Side-chain replacements in a minibinder against uridine kinase

The target is uridine kinase from Microbacterium.

Target sequence: MSEALDAVVAGARGLSVAHRAALIAIDGVDGSGKTTFTARLVDALRPSSMTVVHADDHLHPPEIRHARGRSSPEGFWLDTYDLPSMIAAVDDACRALDDGTFVIVEGMFLHREELRDRWDFSVLLDVPFAVTAARMAERDGTNPDPEHASMRRYVGGQRLYFGAASPWRHADLVVDNSADDARVIEAESSFAATAGKPPHPGSAPFAHRRAL

Starting binder sequence: MTVKQVIERAYSRMDEKQARDVIKEFEQRLKNAKESGEASEERIEFLRDVVKVMRQQYRKKFGL

In silico complex, binder last:
């Protein structure tokens, strides 16, 4: 159990929502560890009842997702999720559960303007692209260099998200999930707060600072 | 928000039973971490600080 998980549990226990489940969002890019973090949060919130909604169950079909081009950052940012489908699933899950229960939504882009006011509590998992691209390369065989042309859609789309939505400013907690012991960090010290921009040549790689 | 701010907001919303039960939960988390032998000293210190803040918030809102 990490410090970050303990902090999220503390926040979740303070949620008081009449006649529905409390909504918790776990926002993170691919390779940020959101699935594992979510599973550990579910375990940590026992014995409370809950449902997990996975944003990736609510993708637009490929002809819509790729309509702006298969390497388009804008397509990734704007066209990945069928938001009405996701919202309906979240609303259905909330109504199916009683007070004192949770719905956890895990996915990318969850602090976008259309969604961020829905969450009763939200977490941004903050992991530099150098780390996420390396994890994806090991898992999926993608290029480990986040600046490689084949990563343009993914990395560029996340940069557009950071610029458009400033998720570190809207999340209740920003969590450094780049190591095994996830830690709460100061929002303005996050990697996302750099807008995800590549470092200048010759500068040191991004490094998180500890908050608490 | 910081962890302390999250706890403060949580306690501002709780009734006394919830507030007491959450302290007991985190006291148990601290005990389990100490007894497991696998938790880092940093995590144990973090949990001590969490329980301390929770007790301070409880006393402020519900204490004599």
């Amino acid at each position: 159990m990490s410090e970050a998980l303990d902090a999220v549990v503390a926040g979740a226990r303070g949620l008081s929502v009449a006649h529905r489940a409390a909504l918790i969002a776990i926002d993170g890019v691919d390779g940020s560890g959101k699935t594992t973090f979510t599973a550990r949060l579910v375990d940590a919130l026992r014995p409370s009842s809950m449902t997990v909604v996975h944003a990736d169950d609510h993708l637009h079909p490929p002809e819509i997702r790729h309509a702006r081009g298969r390497s388009s950052p804008e397509g990734f940012w704007l066209d990945t999720y069928d938001l009405p489908s996701m919202i309906a699933a979240v609303d259905d899950a909330c109504r199916a559960l009683d007070d004192g229960t949770f719905v956890i939504v895990e996915g990318m882009f969850l602090h976008r303007e259309e969604l961020r006011d829905r969450w009763d509590f939200s977490v941004l998992l903050d992991v530099p692209f150098a780390v996420t691209a390396a994890r994806m390369a090991e898992r999926d065989g993608t290029n480990p260099d986040p600046e490689h042309a084949s990563m343009r859609r993914y990395v560029g789309g996340q940069r557009l998200y950071f610029g458009a939505a400033s998720p570190w400013r809207h999340a209740d907690l920003v969590v450094d999930n780049s190591a095994d012991d996830a830690r709460v960090i100061e929002a303005e010290s996050s990697f996302a707060a750099t807008a995800g921009k590549p470092p200048h040549p010759g500068s040191a790689p991004f490094a998180h600072r500890r908050a608490l | 928000m910081t962890v302390k701010q999250v706890i403060e907001r949580a306690y501002s919303r709780m009734d006394e039973k919830q507030a007491r039960d959450v302290i007991k939960e985190f006291e148990q988390r601290l005990k389990n971490a100490k007894e497991s032998g696998e938790a880092s000293e940093e995590r144990i210190e973090f949990l001590r600080d969490v329980v301390k803040v929770m007790r301070q918030q409880y006393r402020k809102k519900f204490g004599l």

All structures and binding effects described here are computed, and none has been measured.

The first variant combines A10E and E42L, and it ranks far worse than the starting design, which serves as the baseline. Binder A10, in helix 1, only grazes target A10 and G14. Binder E42, in helix 3, forms a salt bridge with target R210 while lying near the like-charged D181. The variant cannot be placed reliably on the target. A charge crowded against a nonpolar patch or the loss of the salt bridge could be responsible.

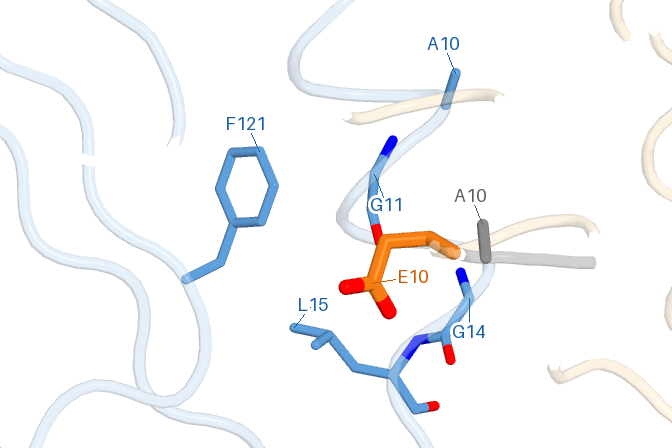
A10E overlaid on the baseline pose near target A10, G14 and L15, with the old side chain gray, the new one orange and target residues blue. The close-ups each come from a single predicted structure, whose polar contacts are dashed; a bond that most other predictions lack is treated as absent in the text.

V6Q, in helix 1, is predicted to bind much more weakly. The baseline valine rests against target F121 and L173, two hydrophobic strand residues, whereas the glutamine variant has no dependable binding mode. This patch probably offers a longer, polar side chain little in return for the water it must shed.

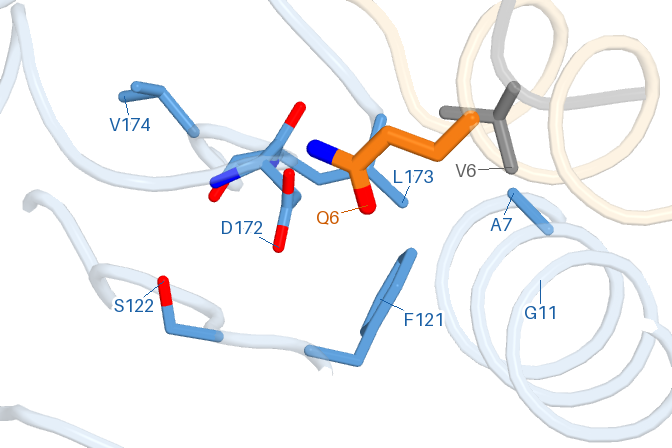
V6Q overlaid on the baseline pose, with target residues including F121, D172 and L173.

Together, M14S and F26K are computed to be highly unfavorable. Binder M14, in a loop, leans on target R13, and binder F26, in helix 2, covers target D6, V9 and A10. The variant's position on the target is uncertain. Lysine could in principle pair with the aspartate, but it is likely a poor substitute for a broad ring over valine and alanine. The shorter serine may add to the loss.

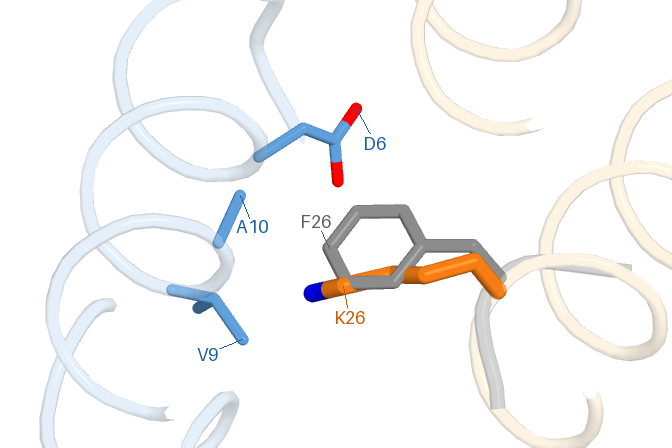
F26K overlaid on the baseline pose beside target D6, V9 and A10.

With R29E in helix 2, the design ranks far worse. The arginine forms a salt bridge with target D6, touches V9 and donates a hydrogen bond to the backbone of A44, although it also sits near the positive target R13. No trustworthy complex emerges with glutamate. It cannot donate that hydrogen bond and would face the aspartate with a like charge, which plausibly outweighs any attraction to the target arginine.

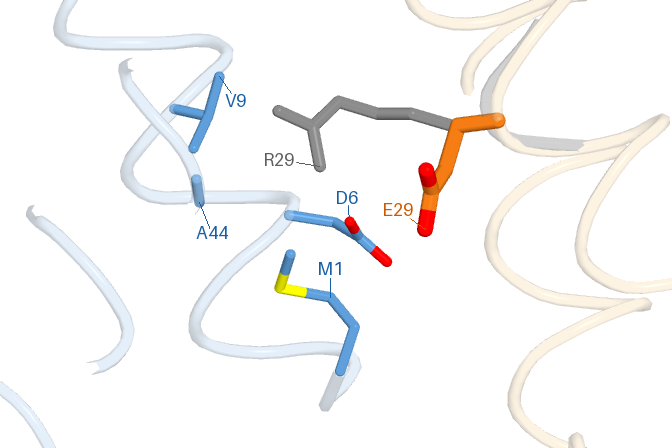
R29E overlaid on the baseline pose among target M1, D6, V9 and A44.

M1V, at the binder's N-terminus, is predicted to be strongly deleterious. The methionine lies against target D172, and their backbones share a hydrogen bond. With valine, the binding arrangement is unresolved. A backbone bond does not itself require methionine, so the contacts explain this only partly; the short, branched side chain may fit less well or alter the local conformation.

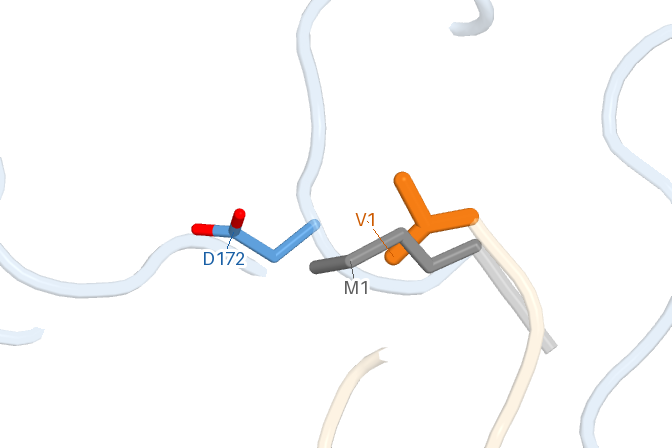
M1V beside target D172.

The variant carrying M14Q and F46M is predicted to bind far worse. In the baseline, binder M14 contacts target R13, while F46 in helix 3 lies against target E3 and L212. The new contacts cannot be read with confidence. Methionine stays hydrophobic but lacks the flat, rigid face of phenylalanine, which may matter here, though its effect cannot be separated from that of the glutamine.

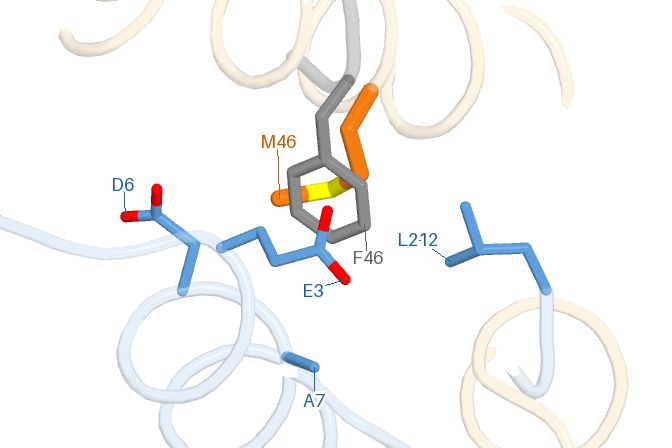
F46M with target E3, D6, A7 and L212.

Pairing R13L with F26E is computed to be very unfavorable. Binder R13, in helix 1, makes only glancing contact with target G14 and L15, whereas binder F26 sits on target D6, V9 and A10. The variant finds no convincing placement. Glutamate would remove the ring and bring a negative charge toward the aspartate, making it the likelier cause, but the leucine may contribute.

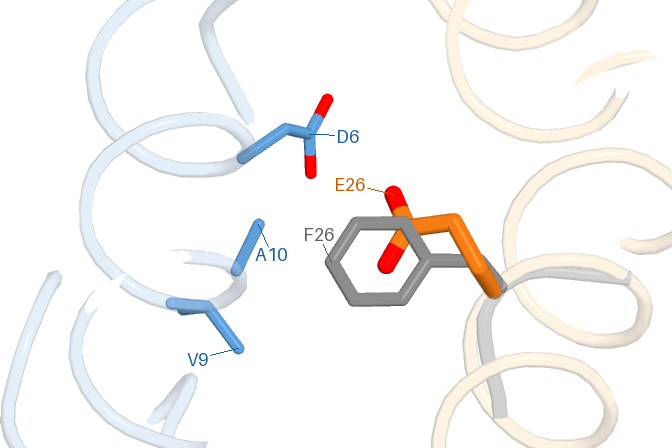
F26E overlaid on the baseline pose next to target D6, V9 and A10.

E25M with L47Q ranks far worse. Binder E25, in helix 2, makes a salt bridge with target R13, and binder L47, in helix 3, touches target D6. How the variant would sit is unclear. Methionine cannot preserve the charge pair, and glutamine puts a polar group where leucine may help hold the binder's helices together. Either change could account for the drop.

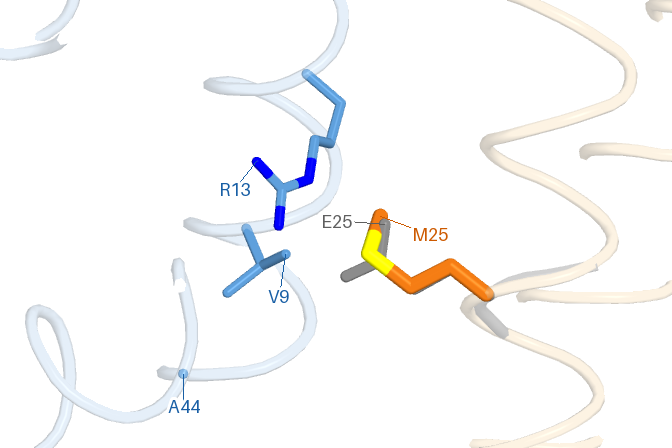
E25M overlaid on the baseline pose near target V9, R13 and A44.

The helix 3 replacement M54L is predicted to bind much more weakly. The methionine only brushes target A10, yet the leucine variant yields no reliable complex. So slight a contact does not explain the result, and an effect on the binder's internal packing is only a possibility.

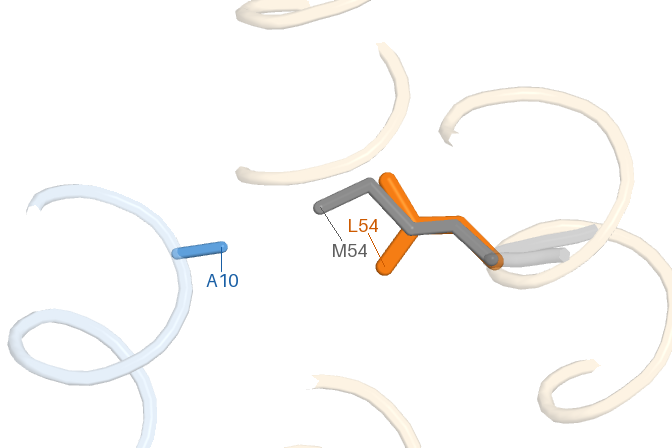
M54L near target A10.

V3A and V6I, both in helix 1, together rank worse. Binder V3 contacts target A7 and V184; alanine keeps V184 but exchanges A7 for E3. At binder position 6, isoleucine keeps target L173 but exchanges F121 for A7. Nearby, binder M1 leaves target D172 and makes a backbone hydrogen bond to E186, binder R9 loses its salt bridge with D172, and binder I7 gains contact with target D6 and A7. The pattern suggests that helix 1 shifts, and that its new contacts do not repay those it gives up.

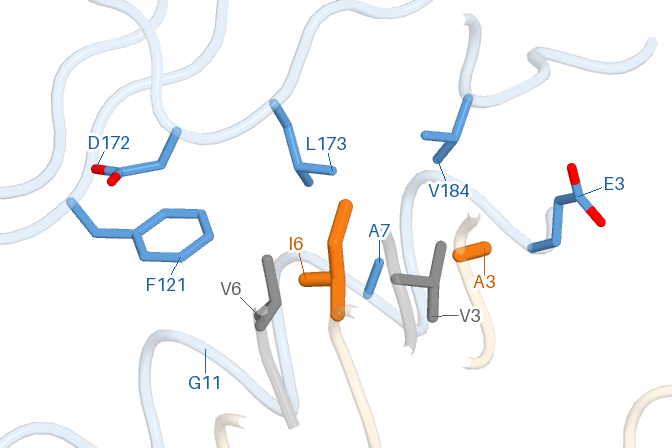
V6I and V3A with target residues including E3, A7, F121, L173 and V184.

R43Y, in helix 3, is predicted to bind far better. The arginine forms a salt bridge with target D6, touches target M1 and hydrogen bonds to its backbone. Tyrosine instead lies along target M1, S2, E3 and D6, and hydrogen bonds to D6. Its ring appears to suit this stretch by providing a broad surface while the hydroxyl still offers the aspartate a partner.

Elsewhere, binder T2 gains contact with target A211, binder V3 forms a backbone hydrogen bond with that same residue, and binder E42 adds a salt bridge with target R183. Binder R29 is no longer close to target R13, and binder L47 loses contact with target D6. Some of the benefit may come from this wider adjustment. R43Y is carried forward in the new baseline.

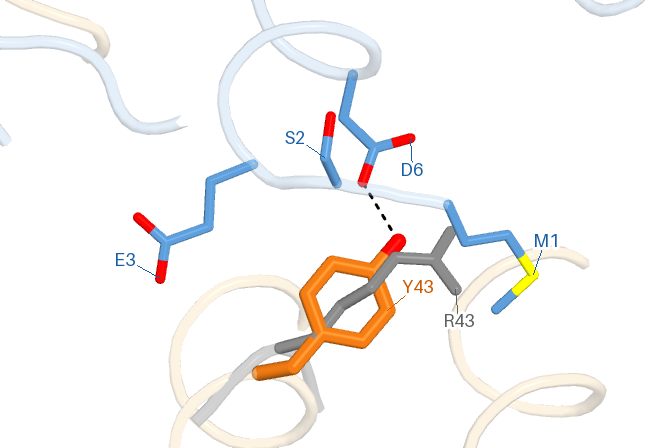
R43Y with target M1, S2, E3 and D6.

Adding E8K and V22T is predicted to be beneficial. Binder position 8, in helix 1, has no persistent target contact as either glutamate or lysine. At position 22, in helix 2, threonine rests against target R13 just as valine does, so the contacts do not explain the gain. A hydroxyl may be more comfortable beside the arginine, or the lysine may improve the overall charge balance, but neither is tested alone. Both replacements join R43Y in the baseline.

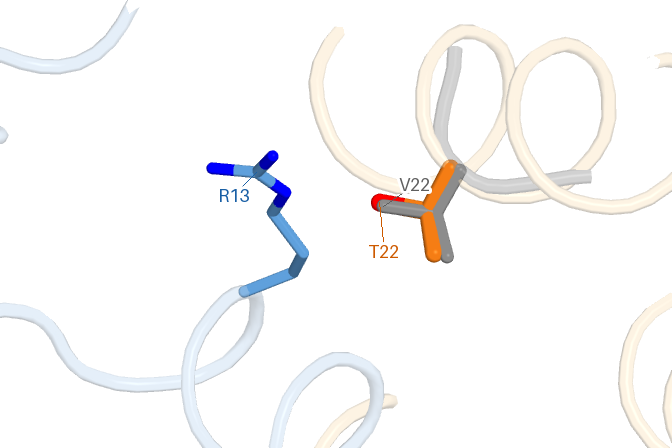
V22T beside target R13.

E25R is computed to be strongly unfavorable against this baseline. The binder glutamate forms a salt bridge with target R13. Arginine still touches that residue but sets two positive charges side by side, and turning attraction into repulsion is the likely cost.

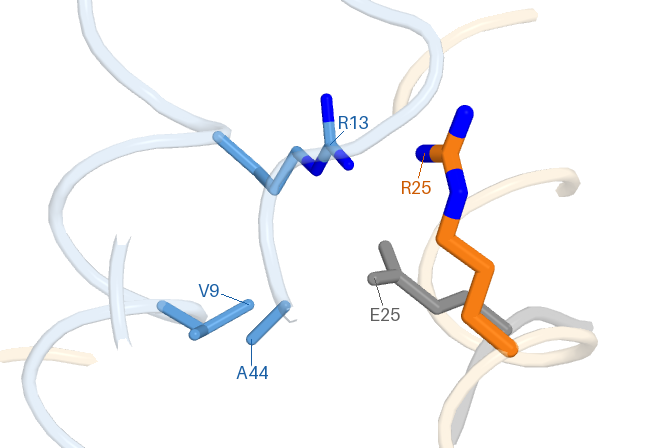
E25R with target V9, R13 and A44.

At the same position, E25W ranks far worse. Tryptophan spreads over target V9, R13 and A44 but cannot form the salt bridge. Binder R29 also loses its hydrogen bond to the backbone of target A44, while gaining packing against D6. The extra surface apparently fails to make up for the polar interactions. A need for negative charge here would fit the tryptophan, the arginine and the earlier variant containing E25M.

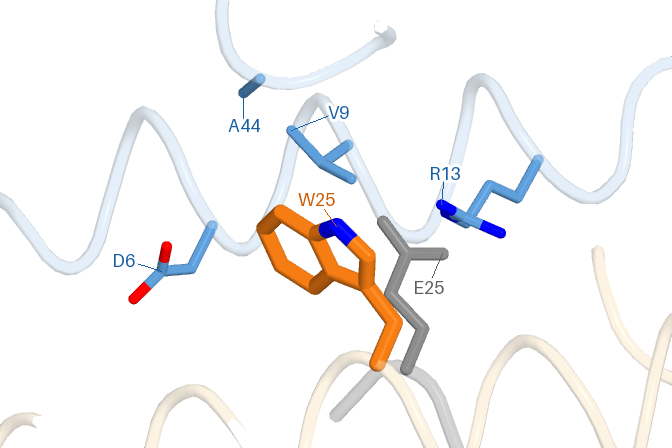
E25W with target D6, V9, R13 and A44.

With M1Y and M14N, the design is predicted to bind much more weakly. In the baseline, binder M1 meets target D172 through packing and a backbone hydrogen bond, and binder M14 lies against target R13 and G14. The variant has no well-defined placement. Tyrosine may be too bulky at the terminus, or asparagine too short and polar for the loop contact. Every variant that changes either methionine fares poorly, although M14 is never changed alone.

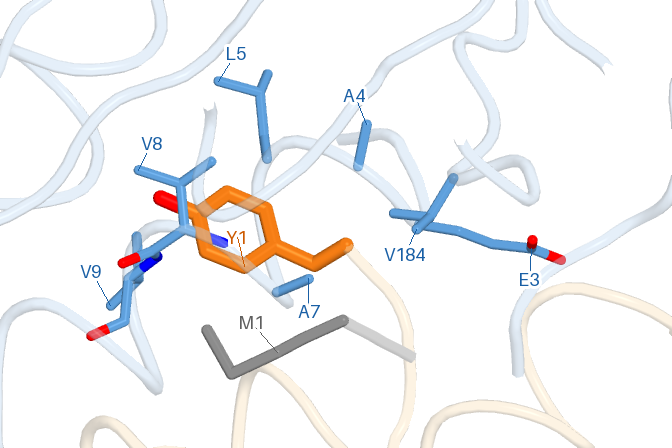
M1Y overlaid on the baseline pose, with target residues including E3, A4, A7 and V184.

The combination of R9V and F26A is predicted to be highly deleterious. Binder R9, in helix 1, forms a salt bridge with target D172, and binder F26 covers target D6, V9 and A10. Neither smaller side chain keeps a lasting target contact, and the binder adopts a different pose. Removing anchors from two helices at once probably leaves too little to hold the original arrangement, though the share of each is unknown.

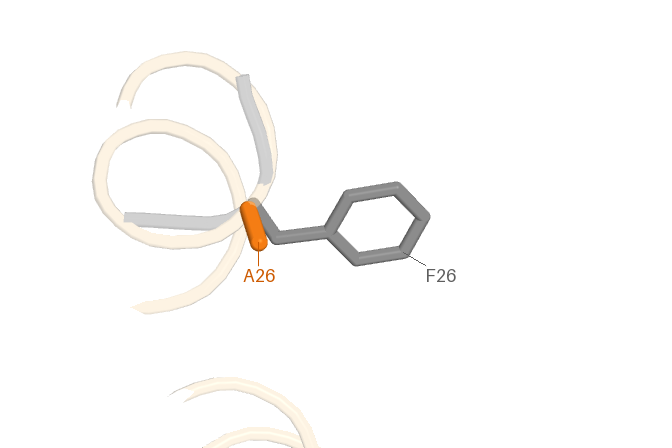
F26A with the baseline binder overlaid on the new pose, where no target residue is near enough to be drawn.

The best design overall carries E8K, V22T and R43Y. It ranks far better than the starting design, and its interface is predicted with confidence.

Final binder sequence: MTVKQVIKRAYSRMDEKQARDTIKEFEQRLKNAKESGEASEEYIEFLRDVVKVMRQQYRKKFGL

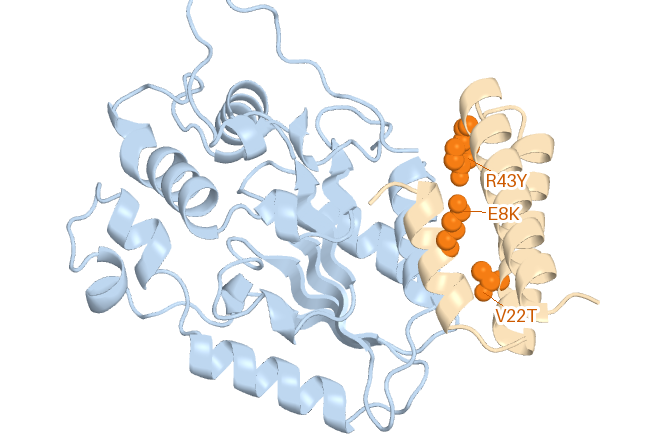
The whole final complex, with the target pale blue, the binder pale orange and the side chains that differ from the start as orange spheres.

The predictions favor a binder that covers the target's N-terminal residues and first helix with aromatic side chains: F26 over target D6, V9 and A10, Y43 along target M1 to E3 with a hydrogen bond to D6, and F46 against target E3, D6 and L212. The evidence is clearest for Y43, since both phenylalanines are changed only alongside other residues. Compact hydrophobic side chains suit helix 1, with V3 against target A7, V184 and L212, and V6 against target F121 and L173. Methionine is favored at binder position 1, and the backbones of binder M1, V3 and K4 hydrogen bond to those of target D172, A211 and L212, respectively.

Around this packing, the predictions favor complementary charges: binder R9 with target D172, binder E25 with target R13, binder R29 with target D6, and binder E42 with target R183 and R210, despite the nearby target E3. Binder M14 and T22 also rest against target R13, and T22 is supported only as a pair with K8. The changes to avoid are charge reversals at binder positions 25 and 29, bulk in place of the E25 salt bridge, a polar side chain at position 6, and probably a small or charged one at position 26. Binder M54 is also best retained, since even leucine is computed to be very unfavorable at this position that hardly meets the target.